The surface this antibody Fv covers runs from the end of one helix, through a glycine-containing loop and into the next helix, offering exposed hydrophobic side chains, backbone groups and charges of both signs. It belongs to a helix-hairpin-helix DNA-binding motif class 1 domain-containing protein from Moraxella lincolnii, possibly just one domain of it. All structures here are models, and every effect on binding is computed rather than measured.

Target sequence: MVVIIATINAMLTYTPLMLTSLLKSDCMQYDEQHRPMVNINRADEATLTTLEGIGSSKAQAIILYREMFGGFANVDELAKVKGIGQKTVDNNRDRLSVID

Starting Fv: VH: EVQLVESGGGLIQPGGSLRLSCVVSGFTIRRYRISWIRQAPGKGLEWVSVINRAGKTYYADSVKGRFTISRDSSQNTLYLQMNSLRAEDTAVYYCARISGTLDAWGQGTLVTVSS VL: DIQMTQSPSPLSASVGDRVTITCQASQDIDNHVNWYQQKPGKAPKLLIHDASKLQAGVPSRFSGSGSGTDFTFTISSLQPEDIATYYCQQEDTLYLTFGGGTKVEIK

Structure prediction before any mutation:
Amino acid sequence: MVVIIATINAMLTYTPLMLTSLLKSDCMQYDEQHRPMVNINRADEATLTTLEGIGSSKAQAIILYREMFGGFANVDELAKVKGIGQKTVDNNRDRLSVID
Amino acid sequence: EVQLVESGGGLIQPGGSLRLSCVVSGFTIRRYRISWIRQAPGKGLEWVSVINRAGKTYYADSVKGRFTISRDSSQNTLYLQMNSLRAEDTAVYYCARISGTLDAWGQGTLVTVSS
Amino acid sequence: DIQMTQSPSPLSASVGDRVTITCQASQDIDNHVNWYQQKPGKAPKLLIHDASKLQAGVPSRFSGSGSGTDFTFTISSLQPEDIATYYCQQEDTLYLTFGGGTKVEIK
């Protein structure tokens, strides 16, 4: 346990330096291109609340909707959830998916 | 292009059974909710049944216990098994895809329940 | 169950008239109402979704409005090709419920 914690802490200390080195590369814009996709058919409440405009209440509504209807057929169907409009879908579109 | 084609309608006596089929193309049937909707001659539209993406089924009270919706994902086909048919089941039966709305419909198949 | 009460039925109007069809839900369904056109011998066609959003390719003379329990469908200037039966439909719940339909005829 202690060795694992020390190793994680050391990795967190060096991560900013590794990121600075990668930013010199044309292929690495980590912040935007490596933000996790959110699969709205599988994501838990905590993950769903990382979406802009989605709090705990709306995340629970998403989970209820997908349990009731067996999931979302496409990303735009998210706008059918009570309290979620097309603007919220569009603001999050680059992070939303319905498949792995 | 998205297409739904119903078949299996016909003339049947009261108390009989009939199985309707709906072959879909242009999409994978398992990815959408698919519904049966019927229309008695000269009457309005009546929802009959739906199967959701997880395979859970729901029925209108008028057909519950007599009709069974199912699908075969390998054949991209929806079914409606209709048992204990009554005269009031006489209608054109449509299958329709639900992608938030009923956005694609077949042309329907006629079921006539008559002596 | 949510009931959808649609009026008038039937409706006769002249070419060029403004046609208004109303639909009333038995409980608050937010904006979860769709409108369909059905021509004789054909399957229904979706015109308007979410009370007011026009489907792609649908002429701009068709419009919808409302929220809660009261919804309105309008044809701003009736054309001969608009002879059809129009249905409202709710999808606020698992059960899809249609209005009784409004048959629009030319006088």

Numbering is sequential along each chain and follows no antibody scheme. The starting Fv is the current lead until a candidate outranks it.

## Candidate 1: heavy-chain 33 and 100

What does heavy-chain Arg33→Trp/Gly100→Lys do? Arg33, in CDR-H1, rests against target Phe69, while Gly100, in CDR-H3, grazes target Glu77 and Lys80.

Prediction: The pair is expected to reduce affinity. The model cannot place this Fv reliably, and either substitution could be responsible.

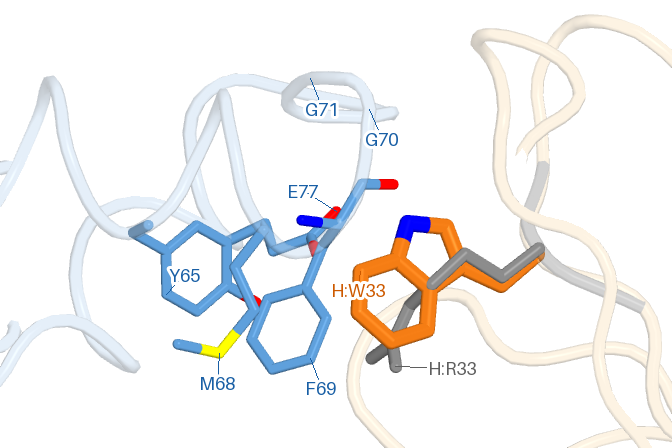
Heavy-chain Arg33→Trp, laid onto the earlier pose near target Phe69 and Glu77, with the old side chain gray, the new one orange and target residues blue. Only one of the repeated predictions is pictured each time, with dashes for its possible hydrogen bonds; a bond that most other predictions lack is treated as absent in the text.

## Candidate 2: light-chain 91

Does light-chain Glu91→Asp matter? This CDR-L3 glutamate forms a salt bridge with target Lys80.

Prediction: Affinity is expected to be higher, and this becomes the current lead. Aspartate keeps the salt bridge, so the contacts alone don't explain the gain. A shorter side chain may hold the same charge with less flexibility to lose.

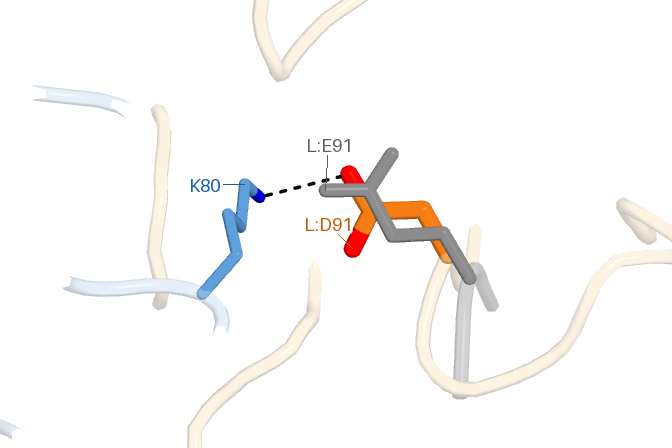
Light-chain Glu91→Asp beside target Lys80.

## Candidate 3: heavy-chain 33, light-chain 34

How about heavy-chain Arg33→Met/light-chain Asn34→Trp? In the current lead, Arg33 both lies against target Phe69 and pairs with target Glu77. Asn34, in CDR-L1, only brushes target Lys80.

Prediction: This candidate ranks worse, with no dependable binding geometry. Methionine cannot form the salt bridge, and tryptophan might crowd the lysine.

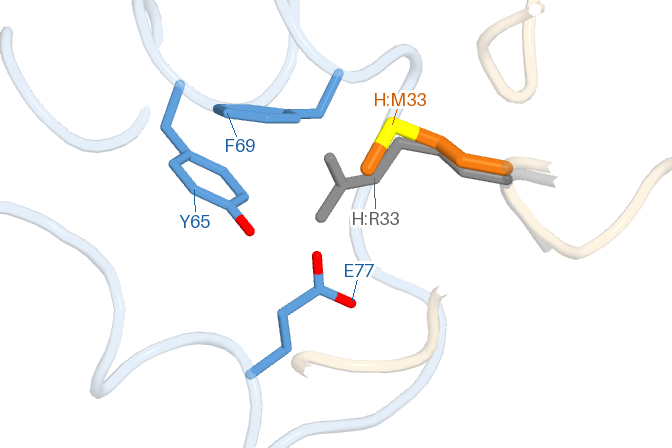
Heavy-chain Arg33→Met with target Tyr65, Phe69 and Glu77.

## Candidate 4: heavy-chain 33 and 58

What follows from heavy-chain Arg33→Asp/Tyr58→Phe? Arg33 contacts target Phe69 and Glu77, and Tyr58, in CDR-H2, now makes only slight contact with target Met68.

Prediction: Modeled affinity is far lower, and the docking is uncertain. An acid facing target Glu77 is a plausible cause, though the missing tyrosine hydroxyl could contribute.

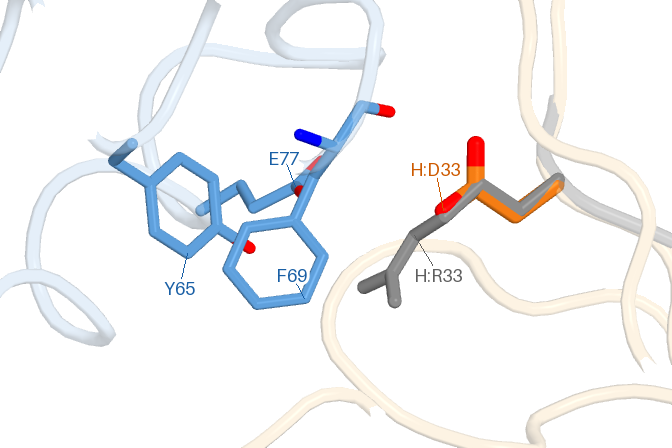
Heavy-chain Arg33→Asp near target Phe69 and Glu77.

## Candidate 5: heavy-chain 52

What is the effect of heavy-chain Asn52→Asp? This CDR-H2 asparagine hydrogen-bonds to the backbone of target Met68 and leans on Phe69.

Prediction: Expected affinity is about the same, and the lead stands. Aspartate gives up those contacts and sits against target Gly70, suggesting that the hydrogen bond is dispensable.

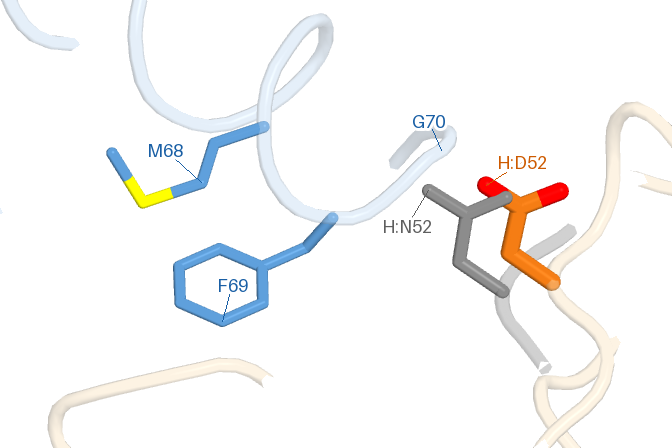
Heavy-chain Asn52→Asp with target Met68, Phe69 and Gly70.

## Candidate 6: heavy-chain 32

How does heavy-chain Tyr32→Lys fare? The CDR-H1 tyrosine lies against target Ala73.

Prediction: The candidate is much less likely to bind, by the model, which settles on no clear arrangement. A flexible, charged lysine is probably a poor replacement for a flat ring covering a small nonpolar residue.

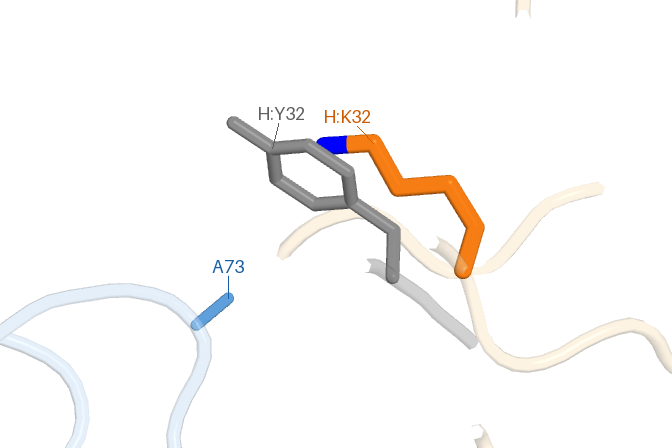
Heavy-chain Tyr32→Lys next to target Ala73.

## Candidate 7: light-chain 91

What happens with light-chain Asp91→Ile? The aspartate is paired with target Lys80.

Prediction: This is expected to be a far weaker binder, and its placement is unreliable. Both acids tried here form the salt bridge, whereas isoleucine would put a branched hydrocarbon beside the lysine's charge.

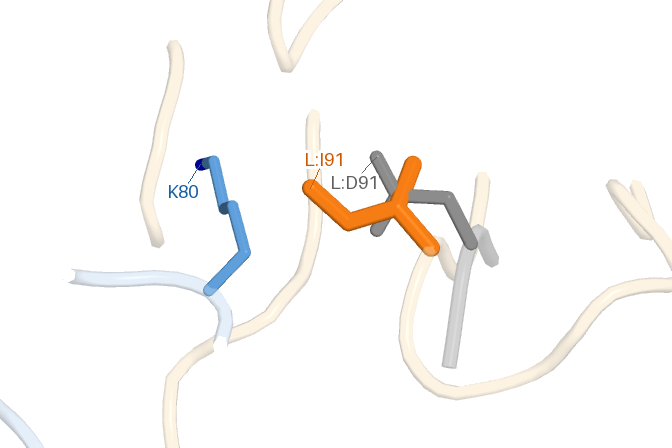
Light-chain Asp91→Ile beside target Lys80.

## Candidate 8: heavy-chain 32, light-chain 34

What comes of heavy-chain Tyr32→Asn/light-chain Asn34→Lys? Tyr32 covers target Ala73, and Asn34 sits at the fringe of target Lys80.

Prediction: It ranks far worse and yields no trustworthy complex. Losing the ring again fits candidate 6, but a new positive charge near target Lys80 could also hurt.

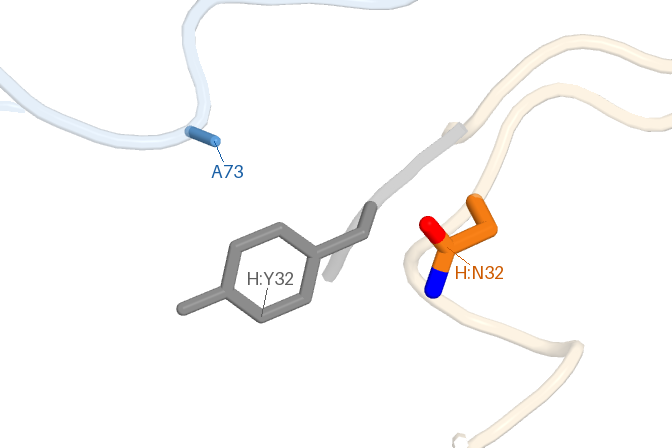
Heavy-chain Tyr32→Asn next to target Ala73.

## Candidate 9: heavy-chain 53 and 100

Does heavy-chain Arg53→Leu/Gly100→Ala shift anything? Arg53, in CDR-H2, stretches along target Gly70 to Phe72, hydrogen-bonding to the backbone of both. The Gly100 backbone hydrogen-bonds to target Lys80.

Prediction: Modeled affinity is essentially unchanged, so the lead stays. Leucine retains contact with target Gly70 and Gly71 without the hydrogen bonds, while alanine nestles against target Glu77 and Lys80. Both may be tolerated, or a gain may offset a loss.

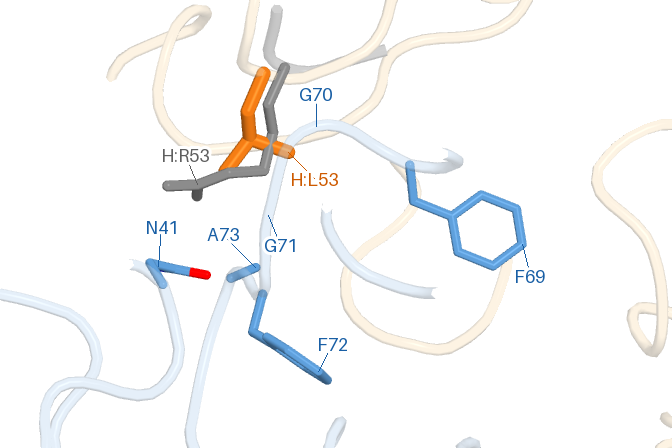
Heavy-chain Arg53→Leu along target Gly70, Gly71 and Phe72.

## Candidate 10: heavy-chain 31 and 52

Where does heavy-chain Arg31→Asn/Asn52→Ser land? Arg31, in CDR-H1, skims target Ala73, Val98 and Ile99. Asn52 engages target Phe69 and the Met68 backbone.

Prediction: The pair is expected to reduce affinity sharply, leaving the binding mode unresolved. Position 52 accepts aspartate, which casts some suspicion on position 31, but serine is untested alone.

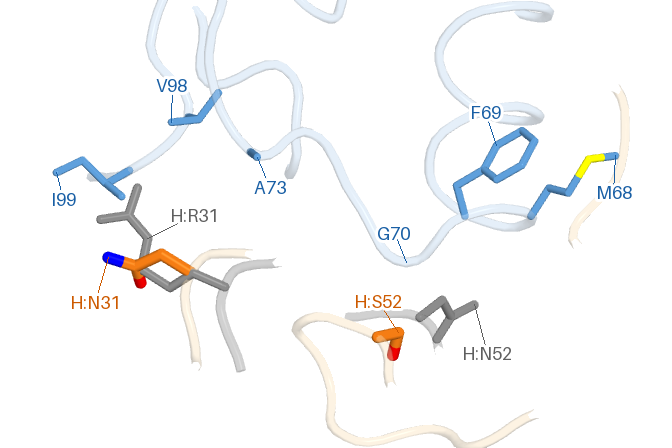
Heavy-chain Arg31→Asn/Asn52→Ser with target Met68, Phe69, Ala73, Val98 and Ile99.

## Candidate 11: heavy-chain 33

What does heavy-chain Arg33→Met do by itself? The arginine touches target Phe69 and forms a salt bridge with Glu77.

Prediction: Computed affinity is lower, with no well-defined complex. This substitution could therefore account for candidate 3 without the tryptophan. Methionine offers similar length but no charge, so the site seems to favor arginine's positive, flat tip.

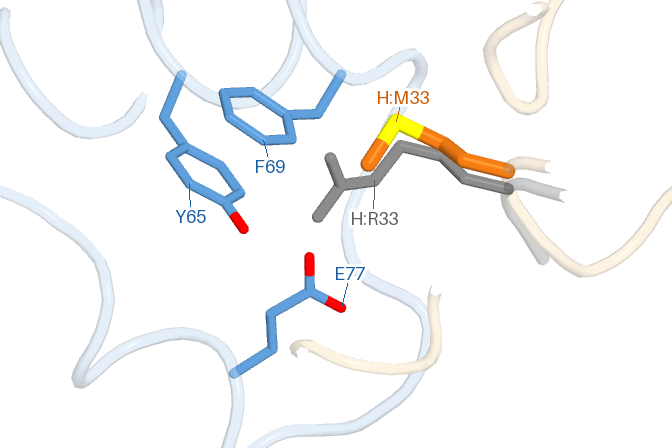
Heavy-chain Arg33→Met among target Tyr65, Phe69 and Glu77.

## Candidate 12: heavy-chain 31 and 53

What about heavy-chain Arg31→Gln/Arg53→Ser? Arg31 lightly contacts target Ala73, Val98 and Ile99, and Arg53 follows the target loop from Gly70 to Phe72.

Prediction: By the model, this Fv is less likely to bind, and its orientation is in doubt. Serine may be too small to cover the loop as arginine and leucine do, or the loss of Arg31 may be the cause.

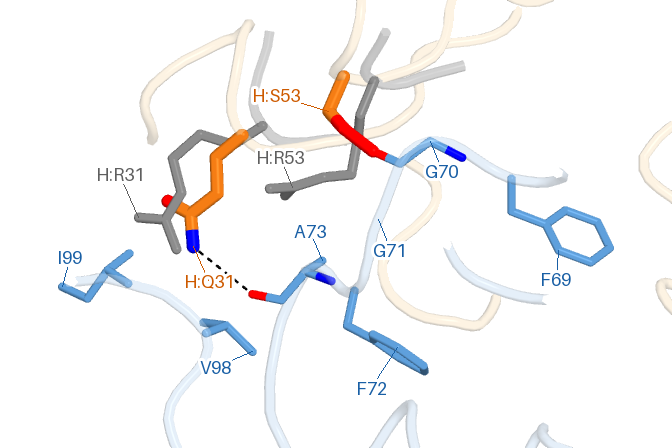
Heavy-chain Arg31→Gln/Arg53→Ser with target Gly70 to Ala73, Val98 and Ile99.

## Candidate 13: heavy-chain 31, light-chain 91

How does heavy-chain Arg31→Tyr/light-chain Asp91→Glu compare? Arg31 borders target Ala73, Val98 and Ile99, while Asp91 pairs with target Lys80.

Prediction: It is expected to be a much weaker binder, and no convincing complex emerges. The starting Fv docks with Glu91 and differs only at heavy-chain 31, which implicates the tyrosine substitution. Arg31's faint contacts don't explain such sensitivity.

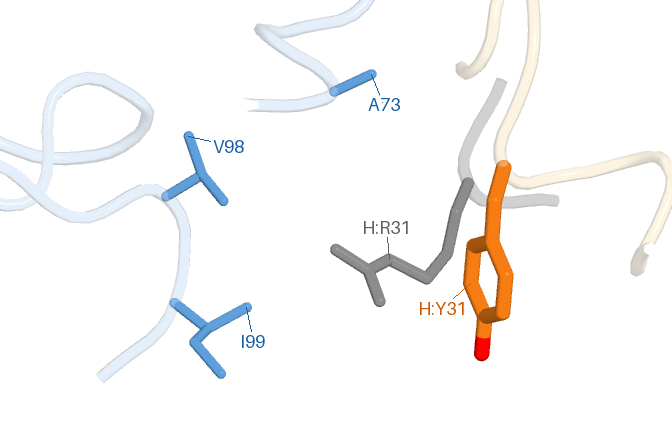
Heavy-chain Arg31→Tyr near target Ala73, Val98 and Ile99.

## Candidate 14: light-chain 92

What changes with light-chain Asp92→Glu? This CDR-L3 aspartate forms a salt bridge with target Lys82.

Prediction: The candidate ranks level with the current lead, which is kept. Glutamate makes only glancing contact with the lysine, so this salt bridge appears to contribute little.

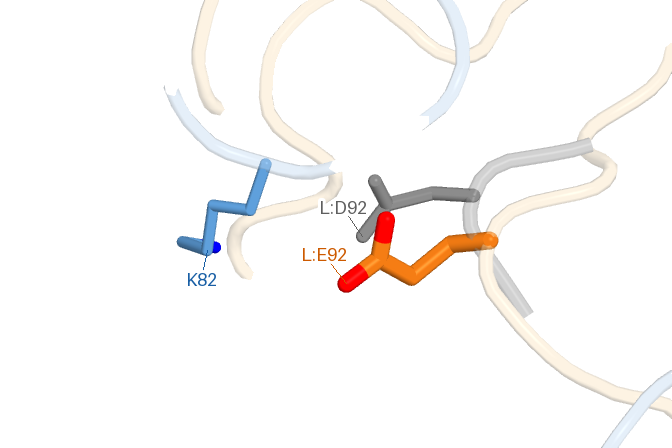
Light-chain Asp92→Glu beside target Lys82.

## Candidate 15: heavy-chain 52 and 54

What does heavy-chain Asn52→Asp/Ala54→Arg bring? Asn52 contacts target Phe69 and the Met68 backbone, and Ala54, also in CDR-H2, just reaches target Gly70.

Prediction: The pair is expected to enhance affinity greatly and becomes the current lead. Arg54 lies across target Gly70 to reach Glu67, forming a salt bridge and a hydrogen bond to its backbone. Asp52 only skims target Phe69 and Gly70, and light-chain Asp92 loses its bridge to target Lys82. Since Asp52 alone is neutral, the arginine likely drives the gain, perhaps helped by the nearby acid.

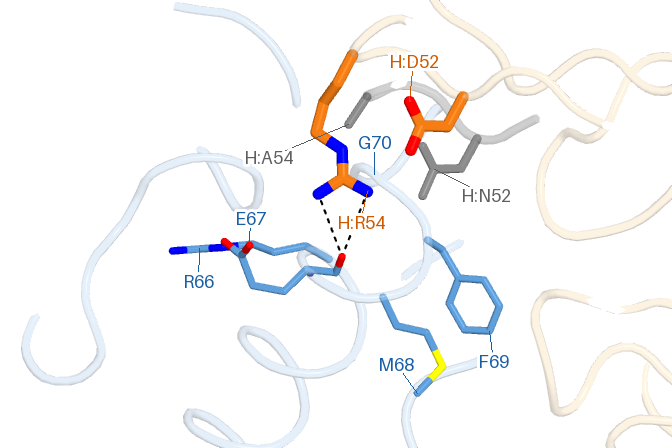
Heavy-chain Asn52→Asp/Ala54→Arg with target Glu67, Met68, Phe69 and Gly70.

## Candidate 16: light-chain 52 and 94

How does light-chain Ser52→Asp/Leu94→Pro perform? Ser52, in CDR-L2, has no consistent contact with the target. Leu94, in CDR-L3, rests on target Met68 and Phe69.

Prediction: Modeled affinity is higher, and both substitutions join the lead. Proline covers the same hydrophobic pair, and the aspartate stays out of contact, so the contacts offer no explanation. Proline may stiffen the loop, but neither change is tested alone.

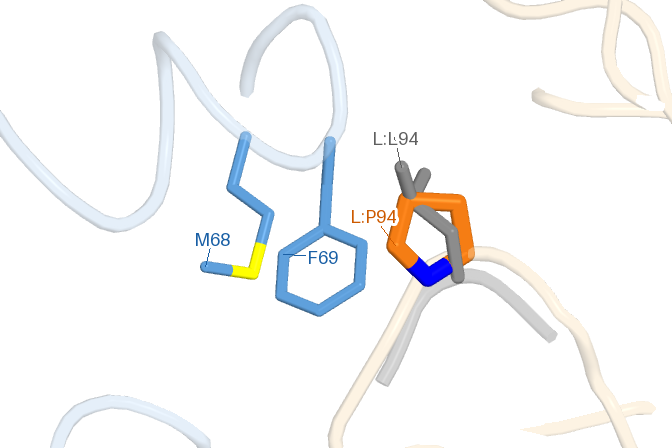
Light-chain Leu94→Pro against target Met68 and Phe69.

## Candidate 17: heavy-chain 58

Does heavy-chain Tyr58→Lys make a difference? The tyrosine sits at the edge of target Met68.

Prediction: Expected affinity holds about steady, and the lead is retained. Lysine makes no lasting contact, suggesting that this position is peripheral. Heavy-chain Arg53 and Arg54 lose hydrogen bonds to the backbone of target Gly70 and Glu67 respectively, and Arg54 nears the like-charged target Arg66, all at little apparent cost.

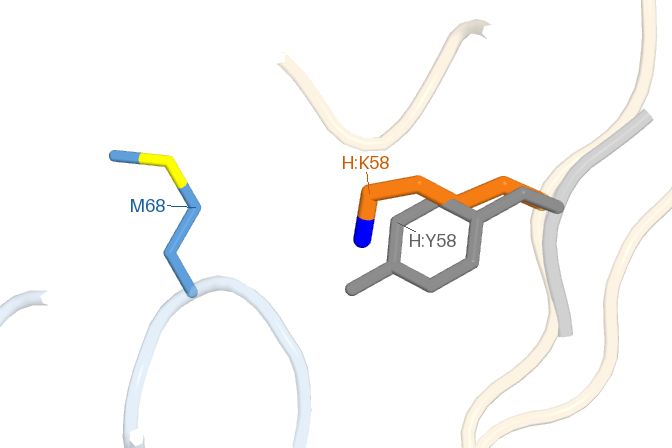
Heavy-chain Tyr58→Lys near target Met68.

## Candidate 18: heavy-chain 100 and 101

What results from heavy-chain Gly100→Arg/Thr101→Gly? Gly100 hydrogen-bonds through its backbone to target Lys80, while neighboring Thr101 has no stable target contact.

Prediction: This is expected to be a stronger binder and takes over as the current lead. Arg100 extends along target Asp76, Glu77 and Lys80 and hydrogen-bonds to Gln86. Heavy-chain Ser99 gains a hydrogen bond to target Glu77, while heavy-chain Arg54 loses its bond to the Glu67 backbone. A long cationic side chain plausibly suits this partly acidic helix. Gly101 stays off the target but may help the loop adjust, so the credit cannot be divided.

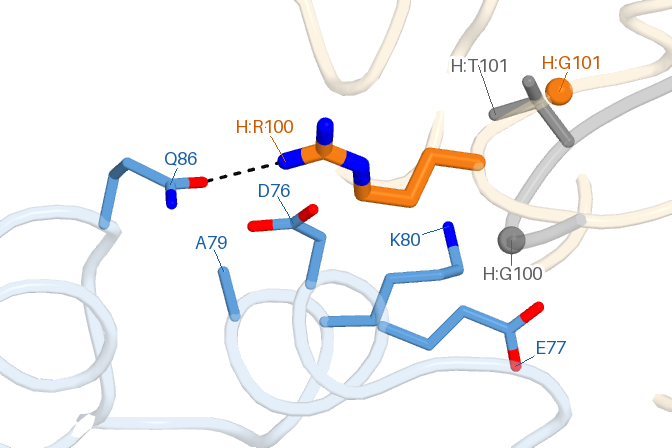
Heavy-chain Gly100→Arg/Thr101→Gly with target Asp76, Glu77, Lys80 and Gln86.

## The overall result

Candidate 18 is the best design, ranking far better than the start with a confidently modeled interface. It carries heavy-chain Asn52→Asp/Ala54→Arg/Gly100→Arg/Thr101→Gly and light-chain Ser52→Asp/Glu91→Asp/Leu94→Pro.

Final Fv: VH: EVQLVESGGGLIQPGGSLRLSCVVSGFTIRRYRISWIRQAPGKGLEWVSVIDRRGKTYYADSVKGRFTISRDSSQNTLYLQMNSLRAEDTAVYYCARISRGLDAWGQGTLVTVSS VL: DIQMTQSPSPLSASVGDRVTITCQASQDIDNHVNWYQQKPGKAPKLLIHDADKLQAGVPSRFSGSGSGTDFTFTISSLQPEDIATYYCQQDDTPYLTFGGGTKVEIK

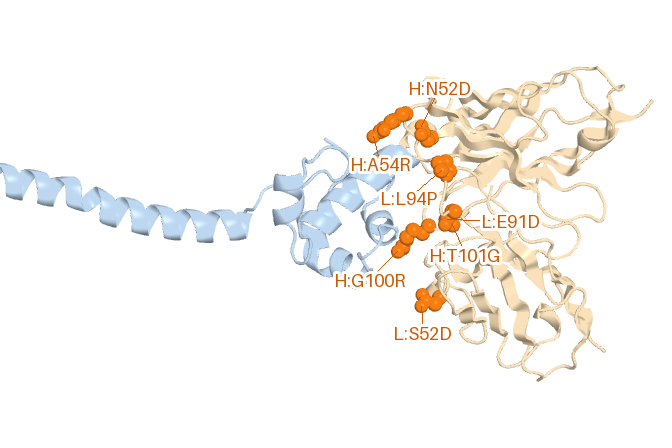
The final complex, with the target pale blue, the binder pale orange and side chains that differ from the start as orange spheres.

## What this target wants

The predictions favor acids around target Lys80, supplied by light-chain Asp50 and Asp91, with aspartate preferred to glutamate at 91. They favor arginine at heavy-chain 54, reaching target Glu67, and at heavy-chain 100, along target Asp76 and Glu77, the latter tested only with Gly101. Heavy-chain Ser99 adds hydrogen bonds to target Asn74 and Glu77.

The nonpolar surface is best covered by heavy-chain Tyr32 on target Ala73, heavy-chain Arg33 on target Phe69, and light-chain Pro94 on target Met68 and Phe69. The target's glycine loop seems to suit a sizable side chain at heavy-chain 53, where arginine also bonds to the backbone.

The modeled results argue against a hydrophobic residue at light-chain 91 and against replacing heavy-chain Arg31, Tyr32 or Arg33, since every candidate that does so ranks worse, though many carry a second substitution. There appears to be more freedom at heavy-chain 58 and light-chain 92.